User: A phenylalanine at the very end of the chain marks this site on the co-chaperone YbbN, beside helices bearing leucines, arginines and aspartates. How does my nanobody sit against it?

Target: MQAYKNVLSDDPGNTEARLGLAQAELLQRVQDADPQRVRVEAAEKPGDAQAQIAAADLDLVGGHVDDAFGRLIQTVQRTAGDDRDAVRLRLLELFEVVGADDPRVTAARRALARALF

Starting nanobody: EVQLLESGGGEVQPGGSLRLSCAASGFNFGDYAMSWYRQAPGKQREWVSIINIRGATKYAESVKGRFTISRDNAKNTLYLQMSSLRAEDTAVYYCARVIFDDIDEVDEDDIDYWGQGTLVTVKP

Computed backbone of the complex, before any changes:
């Protein structure tokens, strides 16, 4: 993780370092999480930005990409202010992990724009 | 209320320099990529430059090497340092808030807020 941060300090546009950092941070968050607890909290707290973010991380690592994106787009619609910004930023990070050319990312970018506008 | 207020425009001789500023308010400035666009008389608005949340930058080919985009998140201000100005740089320059953080494809449809613009005139 620190090696990617060092590269980005000198070269903020380095695509490989950005992807590597995003992937490493995602895996760390999921590794530290209790999956059953995360899913229960997300179900009980549909408007809680951090609960939904944690559940979306699990969805993504589990290969359920459209579920992760749909969850966070719904959460953008249910939040405002700092919470909404946090959800938007996590979604943008997950777009990087999946890849800008992936059709699921292309569709989710359109859906995010509609939710923000 | 999101506000973007450009300043620093004016008249300049060819080869001259100007620094544009965009004061941002009503949102968390550091959480958004920011962009400059310009519109010359009788032409469509065109993208000039973008700086993302992490400080990565990209420039339109027509301004590479002459313009430098920067941001000061502590002051909620976006900058465009313009040098070696030419007559074709004459335009109204707009500050724009970008909803995505990538710099590789800059689309006007990704802009949710625009400033009023500041006029730059490079004398013939």
């Amino acid at each position: 993780m620190q090696a990617y941060k060092n590269v980005l300090s000198d070269d903020p546009g380095n695509t490989e370092a950005r992807l590597g950092l995003a992937q490493a941070e995602l895996l760390q968050r999921v590794q530290d999480a209790d999956p059953q607890r995360v899913r229960v909290e997300a179900a009980e707290k549909p408007g809680d930005a951090q609960a939904q973010i944690a559940a979306a991380d699990l969805d993504l690592v589990g290969g359920h990409v459209d579920d992760a994106f749909g969850r966070l787009i719904q959460t953008v619609q249910r939040t405002a202010g700092d919470d909404r910004d946090a959800v938007r930023l996590r979604l943008l990070e997950l777009f990087e992990v999946v890849g800008a050319d992936d059709p699921r990312v292309t569709a989710a970018r359109r859906a995010l724009a509609r939710a923000l506008f | 209320e999101v506000q973007l207020l450009e300043s620093g425009g004016g008249e300049v001789q060819p080869g001259g320099s100007l620094r544009l500023s965009c004061a941002a308010s009503g949102f968390n400035f550091g959480d958004y990529a920011m962009s400059w666009y310009r519109q010359a008389p009788g032409k469509q608005r065109e993208w000039v430059s973008i700086i993302n949340i992490r400080g990565a930058t990209k420039y339109a080919e027509s301004v590479k090497g002459r313009f430098t985009i920067s941001r000061d998140n502590a002051k909620n201000t976006l900058y465009l340092q313009m040098s070696s100005l030419r007559a074709e740089d004459t335009a109204v320059y707009y500050c724009a808030r970008v909803i995505f953080d990538d710099i590789d494809e800059v689309d006007e449809d990704d802009i949710d807020y625009w400033g009023q613009g500041t006029l730059v005139t490079v004398k013939p």

Advisor: All structures and binding effects here are computed, not measured. Numbering runs sequentially along each chain and follows no antibody scheme.

In the binder's CDR3, Ile99 and Phe100 lie against a largely hydrophobic surface, Asp102 and Asp110 pair with target Arg109, and Asp112 rests on the target's terminal Phe117. CDR1 meets target Asp82, Asp85, Arg88 and Leu89, while CDR2 reaches target Pro12 and Arg18.

User: What does Asp101→Gly do to the binder?

Advisor: It is expected to hurt badly. This CDR3 aspartate only grazes target Leu92, yet with glycine the nanobody has no reliable placement. So slight a contact does not explain the loss, though glycine may make the loop too flexible.

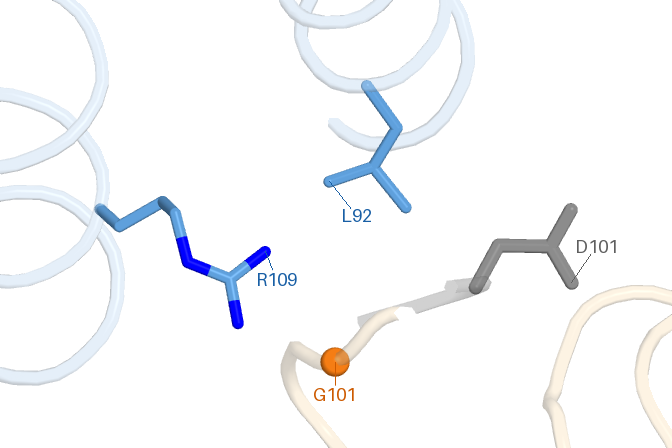
Asp101→Gly overlaid on the earlier pose near target Leu92 and Arg109, with the old side chain gray, the new residue orange and target residues blue. The close-ups each come from a single predicted structure, whose polar contacts are dashed; some don't hold up in repeat predictions, and the text doesn't count them.

User: And Phe100→Tyr, next door?

Advisor: That is predicted to be strongly deleterious. Phenylalanine nestles against target Leu92, Arg109 and Leu112, whereas the tyrosine design cannot be positioned with confidence. The only addition is a hydroxyl, which suggests that this greasy spot lacks either the room or a suitable partner for it.

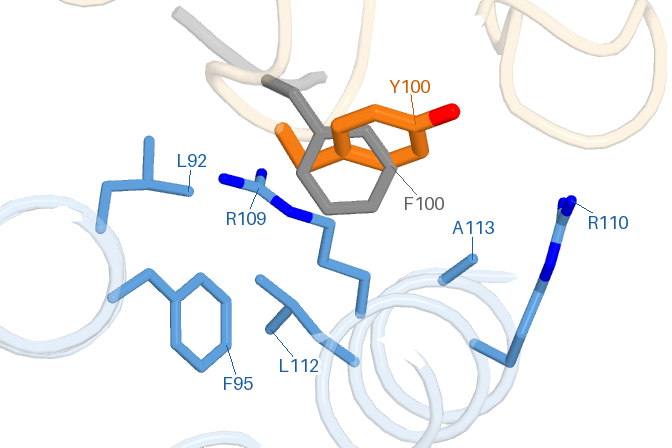
Phe100→Tyr among target Leu92, Phe95, Arg109 and Leu112.

User: How about Gly55→Val/Asp112→Leu?

Advisor: Together they are expected to hurt greatly. In the starting design, Gly55 of CDR2 brushes target Pro12 and Asp112 lies against target Phe117. Afterward, no dependable complex emerges. Valine might strain a turn, or leucine might disturb CDR3, but the pair does not show which is responsible.

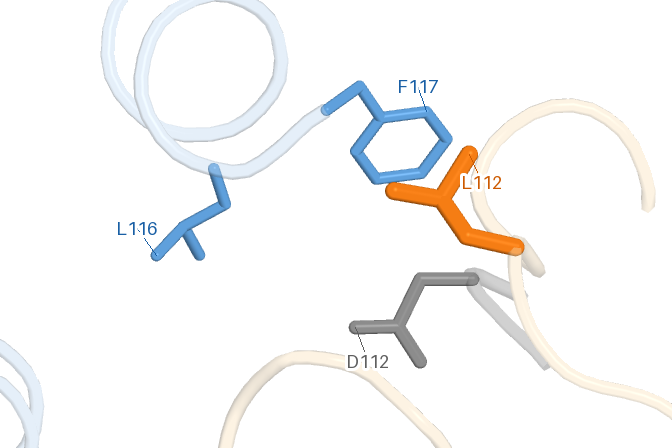
Asp112→Leu overlaid on the earlier pose beside target Leu116 and Phe117.

User: What does Phe100→Gly do?

Advisor: It is expected to hurt severely. Glycine removes the ring that covers target Leu92, Arg109 and Leu112, and no trustworthy pose remains. That hydrophobic bulk probably anchors CDR3.

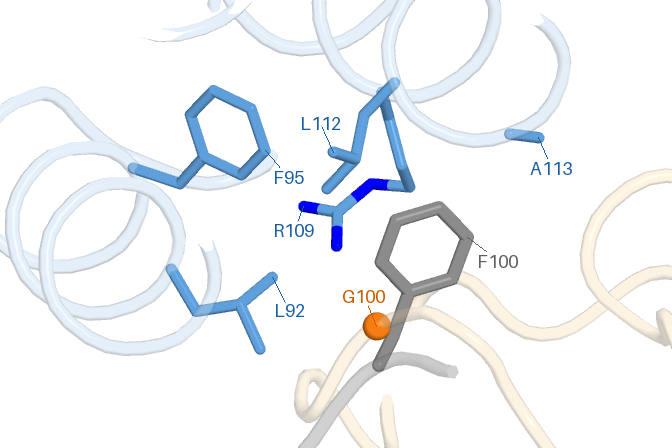
Phe100→Gly with target Leu92, Phe95, Arg109 and Leu112.

User: What happens with Ile111→Tyr?

Advisor: The predicted effect is strongly deleterious. This CDR3 isoleucine hardly reaches target Phe117, and tyrosine leaves the binding mode uncertain. The contacts offer little explanation, although the isoleucine may support the loop's own fold. The starting nanobody remains the best design so far.

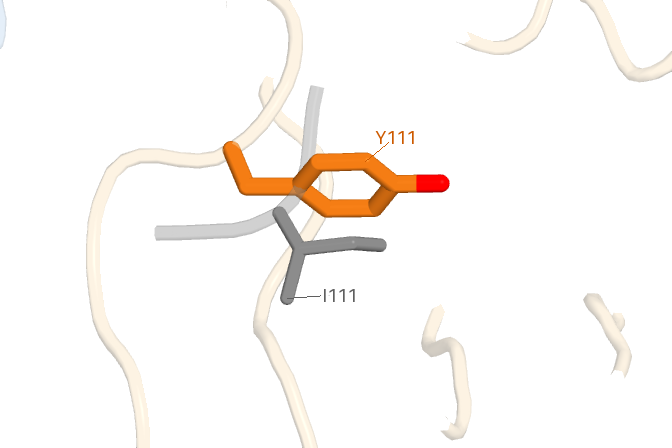
Ile111→Tyr, with no target residue near enough to draw.

User: What about Ile99→Tyr?

Advisor: This substitution is predicted to be highly deleterious. Ile99 fits against target Ala113, Leu116 and Phe117, and its backbone hydrogen-bonds to target Arg88. With tyrosine, the placement becomes unreliable. The bulkier ring probably cannot fit where a compact aliphatic side chain does.

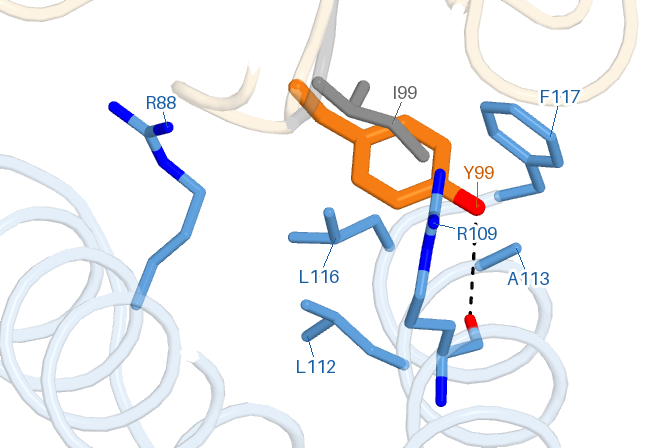
Ile99→Tyr amid target Arg88, Ala113, Leu116 and Phe117.

User: And Asp102→Tyr?

Advisor: It is expected to hurt. Aspartate forms a salt bridge with target Arg109. Tyrosine still leans on that arginine but carries no charge, and the packing apparently does not repay the lost attraction.

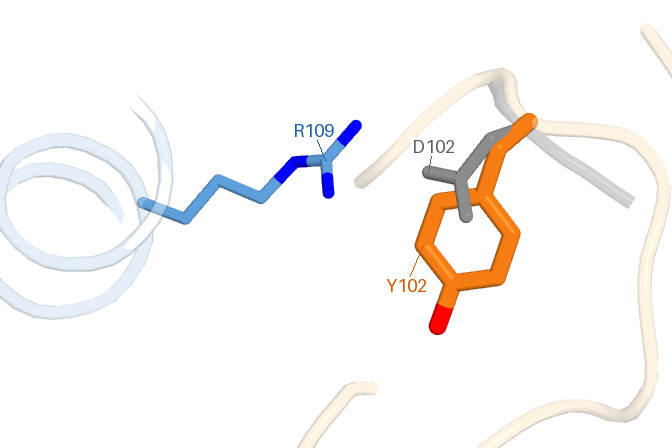
Asp102→Tyr beside target Arg109.

User: In CDR2, what does Ile53→Phe do?

Advisor: A strongly deleterious effect is predicted. Isoleucine just skims target Leu89, and the phenylalanine design finds no convincing pose. A light contact need not mean spare room, and the ring may crowd the target or neighboring binder loops.

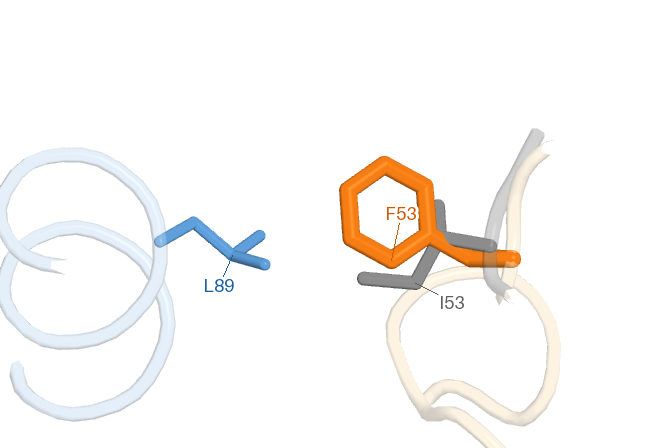
Ile53→Phe near target Leu89.

User: How does Asn28→Ile/Asp110→Glu fare?

Advisor: It is predicted to be neutral. Asn28 in CDR1 hydrogen-bonds to target Asp82 and Asp85, while isoleucine merely brushes Asp82. Binder Asp110 gives up its salt bridge to target Arg109, with glutamate only grazing that residue and target Phe117. Binder Asp31 also loses its close approach to the like-charged target Asp85, which may offset those losses. Neither substitution is kept.

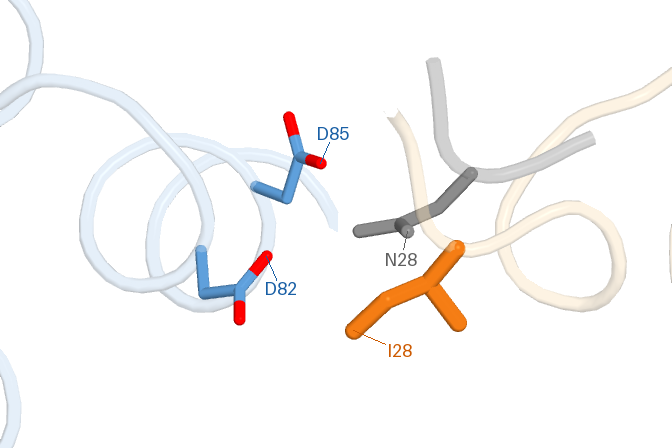
Asn28→Ile beside target Asp82 and Asp85.

User: What about Glu105→Asn?

Advisor: It is expected to help, making this the best design so far. The CDR3 glutamate has no consistent target contact, and asparagine only just reaches target Arg109. The contacts do not explain the gain, but removing a charge may ease repulsion within this very acidic loop.

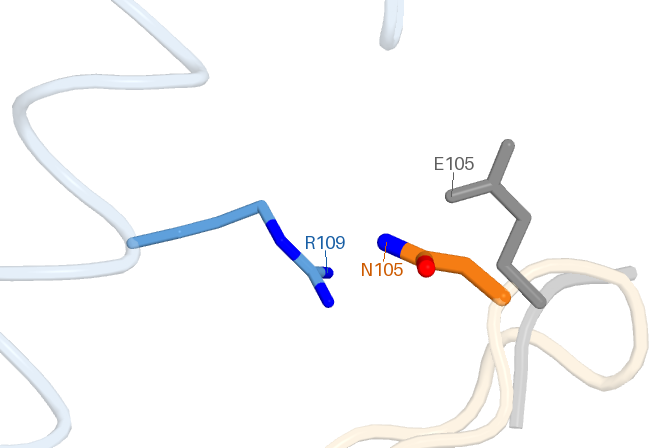
Glu105→Asn near target Arg109.

User: With Asn105 carried forward, what does Tyr32→Phe do?

Advisor: The predicted effect is neutral, so tyrosine stays. Both rings lie against target Asp85 and Arg88, but phenylalanine loses the hydrogen bond to Asp85. The hydroxyl therefore seems dispensable at this CDR1 position.

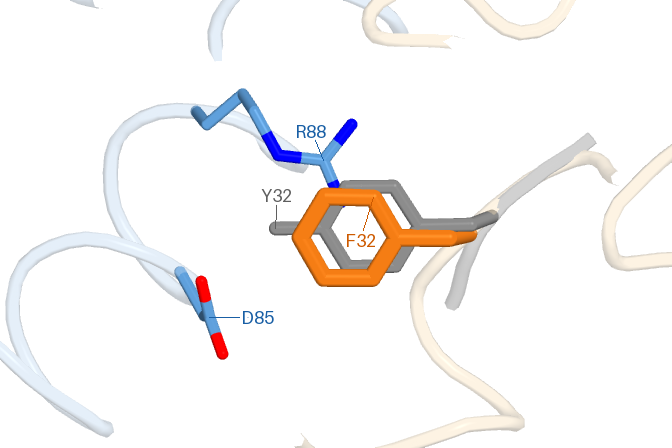
Tyr32→Phe against target Asp85 and Arg88.

User: And Ile53→Trp?

Advisor: That is expected to hurt considerably. The faint touch on target Leu89 gives way to a complex with no well-defined arrangement. Alongside the phenylalanine result at this position, this suggests too little space for an aromatic side chain.

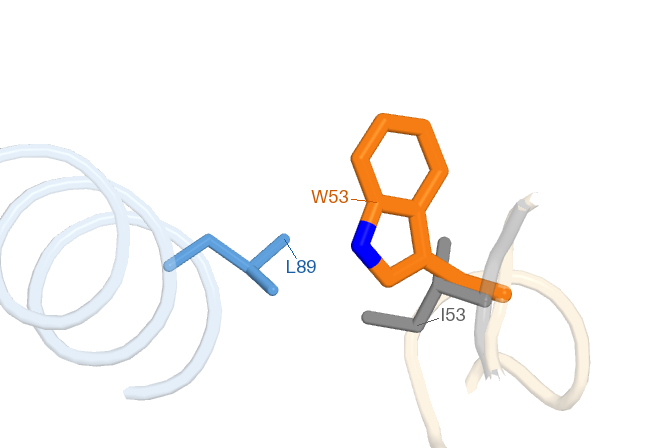
Ile53→Trp overlaid on the earlier pose near target Leu89.

User: What comes of Asp31→Thr/Val98→Gly?

Advisor: The pair is predicted to be beneficial and gives the best design so far. Asp31 in CDR1 puts a negative charge near target Asp85. Threonine removes it, keeps the backbone hydrogen bond to target Arg88 and the contact with target Leu89, and adds a side-chain hydrogen bond to Arg88. Meanwhile, binder Tyr32 stops resting on Asp85. Position 98 in CDR3 makes no lasting contact with the target either way. Charge relief is a plausible cause, but neither substitution is isolated.

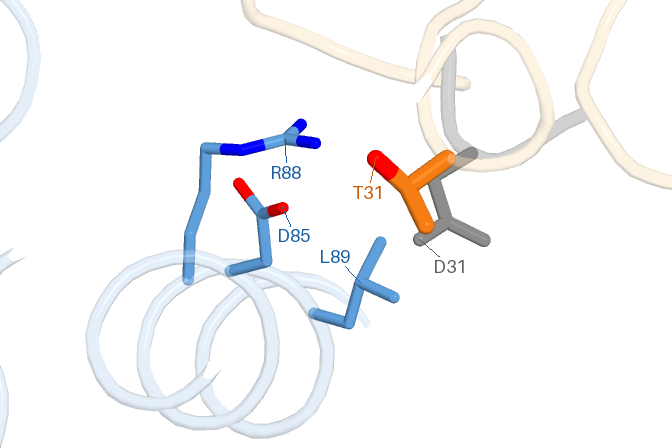
Asp31→Thr with target Asp85, Arg88 and Leu89.

User: Building on that design, what about Tyr32→Asp/Asp109→Lys?

Advisor: They are expected to hurt substantially. Tyr32 lies against target Arg88, while Asp109 of CDR3 skims target Phe117, but the new design cannot be reliably placed. Losing the ring and adding an acid near target Asp85 could be costly, as could the charge reversal in CDR3.

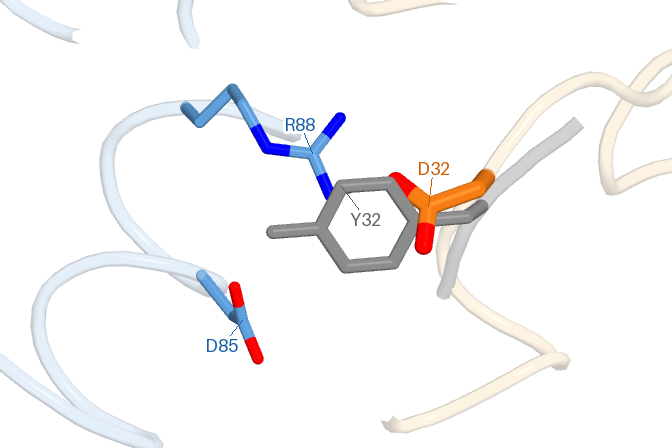
Tyr32→Asp beside target Asp85 and Arg88.

User: And Asp112→Gly?

Advisor: It is predicted to be deleterious. Aspartate sits against target Phe117, which glycine scarcely reaches. Even a charged side chain can apparently supply useful packing, although added loop flexibility may also contribute to the loss.

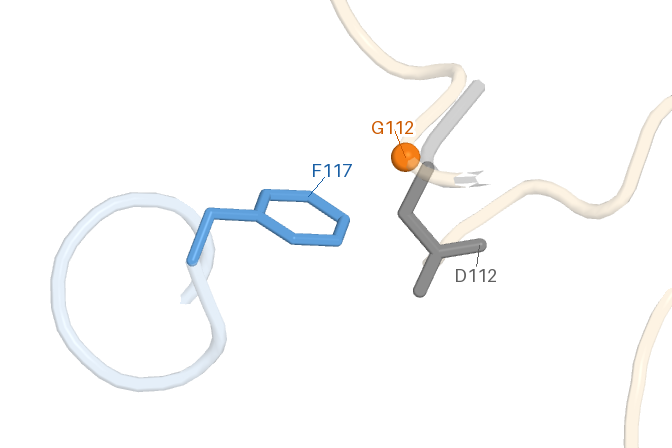
Asp112→Gly next to target Phe117.

User: How does Phe100→Gln fare?

Advisor: This one is expected to hurt a great deal. Glutamine lies along target Arg109 and hydrogen-bonds to both its backbone and side chain, but loses the ring's contact with target Leu92. New polar bonds apparently cannot replace the hydrophobic fit, consistent with the glycine and tyrosine results.

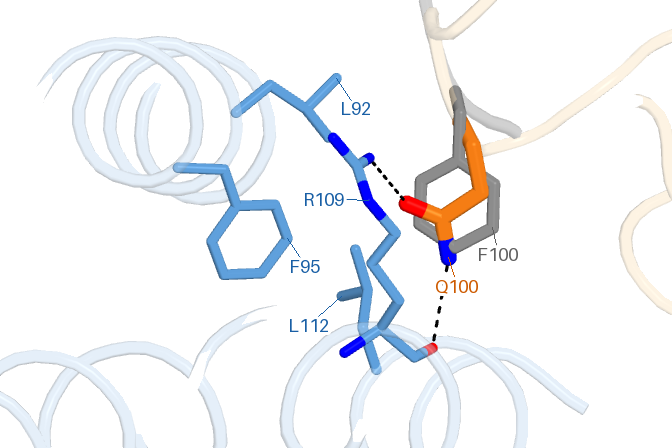
Phe100→Gln among target Leu92, Phe95, Arg109 and Leu112.

User: What does Thr31→Asn do?

Advisor: A beneficial effect is predicted, and this becomes the best design so far. Asparagine trades threonine's side-chain hydrogen bond to target Arg88 for one to target Asp85. It retains the backbone bond to Arg88 and the contact with target Leu89, and both it and binder Tyr32 now press against Asp85. CDR1 seems to fit more snugly.

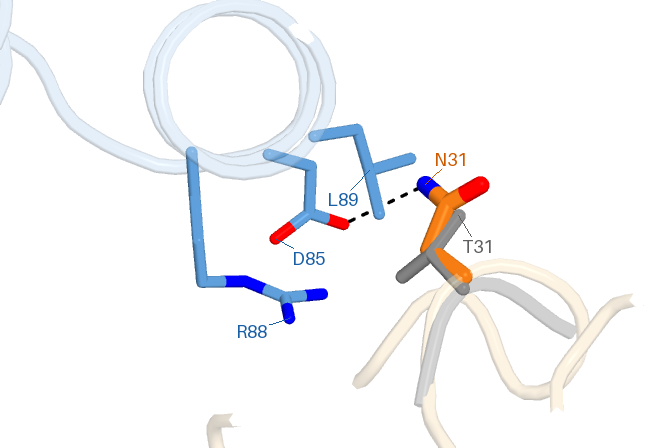
Thr31→Asn with target Asp85, Arg88 and Leu89.

User: From there, what about Asn31→Lys?

Advisor: It is predicted to be neutral, so asparagine stays. Lysine loses the hydrogen bond to target Asp85 but keeps the packing against target Asp85 and Leu89 and the backbone bond to target Arg88. Binder Ile53 also settles against Leu89, which may compensate.

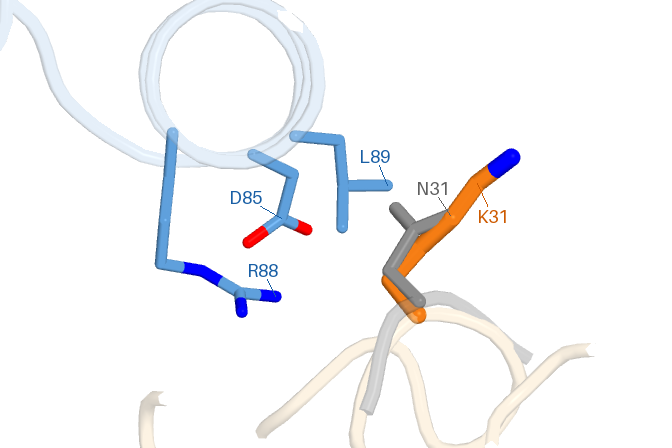
Asn31→Lys with target Asp85, Arg88 and Leu89.

User: Which design is best overall, and what does this target want?

Advisor: The best carries Asp31→Asn/Val98→Gly/Glu105→Asn. It is predicted to bind far better than the start, with a confidently modelled interface.

Final nanobody: EVQLLESGGGEVQPGGSLRLSCAASGFNFGNYAMSWYRQAPGKQREWVSIINIRGATKYAESVKGRFTISRDNAKNTLYLQMSSLRAEDTAVYYCARGIFDDIDNVDEDDIDYWGQGTLVTVKP

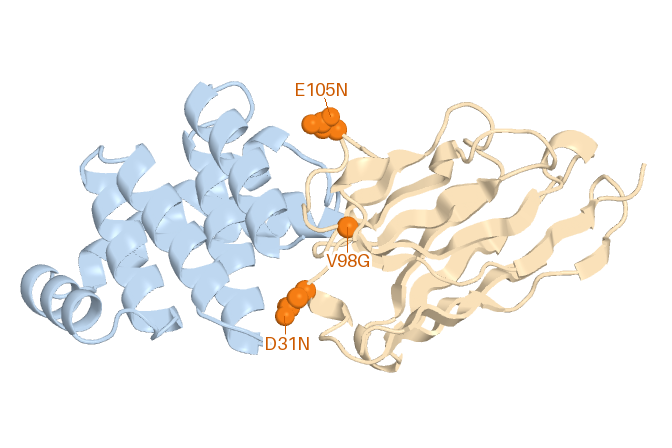
The whole final complex, with the target pale blue, the binder pale orange and side chains that differ from the start as orange spheres.

The predictions favor a hydrophobic center in CDR3, with a compact aliphatic Ile99 against target Ala113, Leu116 and Phe117, and a plain aromatic Phe100 against target Leu92 and Arg109. Around it, they favor an acid at binder position 102 to pair with Arg109, aspartate at 112 against Phe117, and asparagine over glutamate at 105.

In CDR1, they favor an aromatic ring at 32 and a non-acidic polar residue at 31, such as asparagine or lysine, facing target Asp85 while its backbone bonds to target Arg88. They disfavor aromatic replacements at binder positions 53, 99, 102 and 111, glycine at 100, 101 and 112, and added polarity at 100.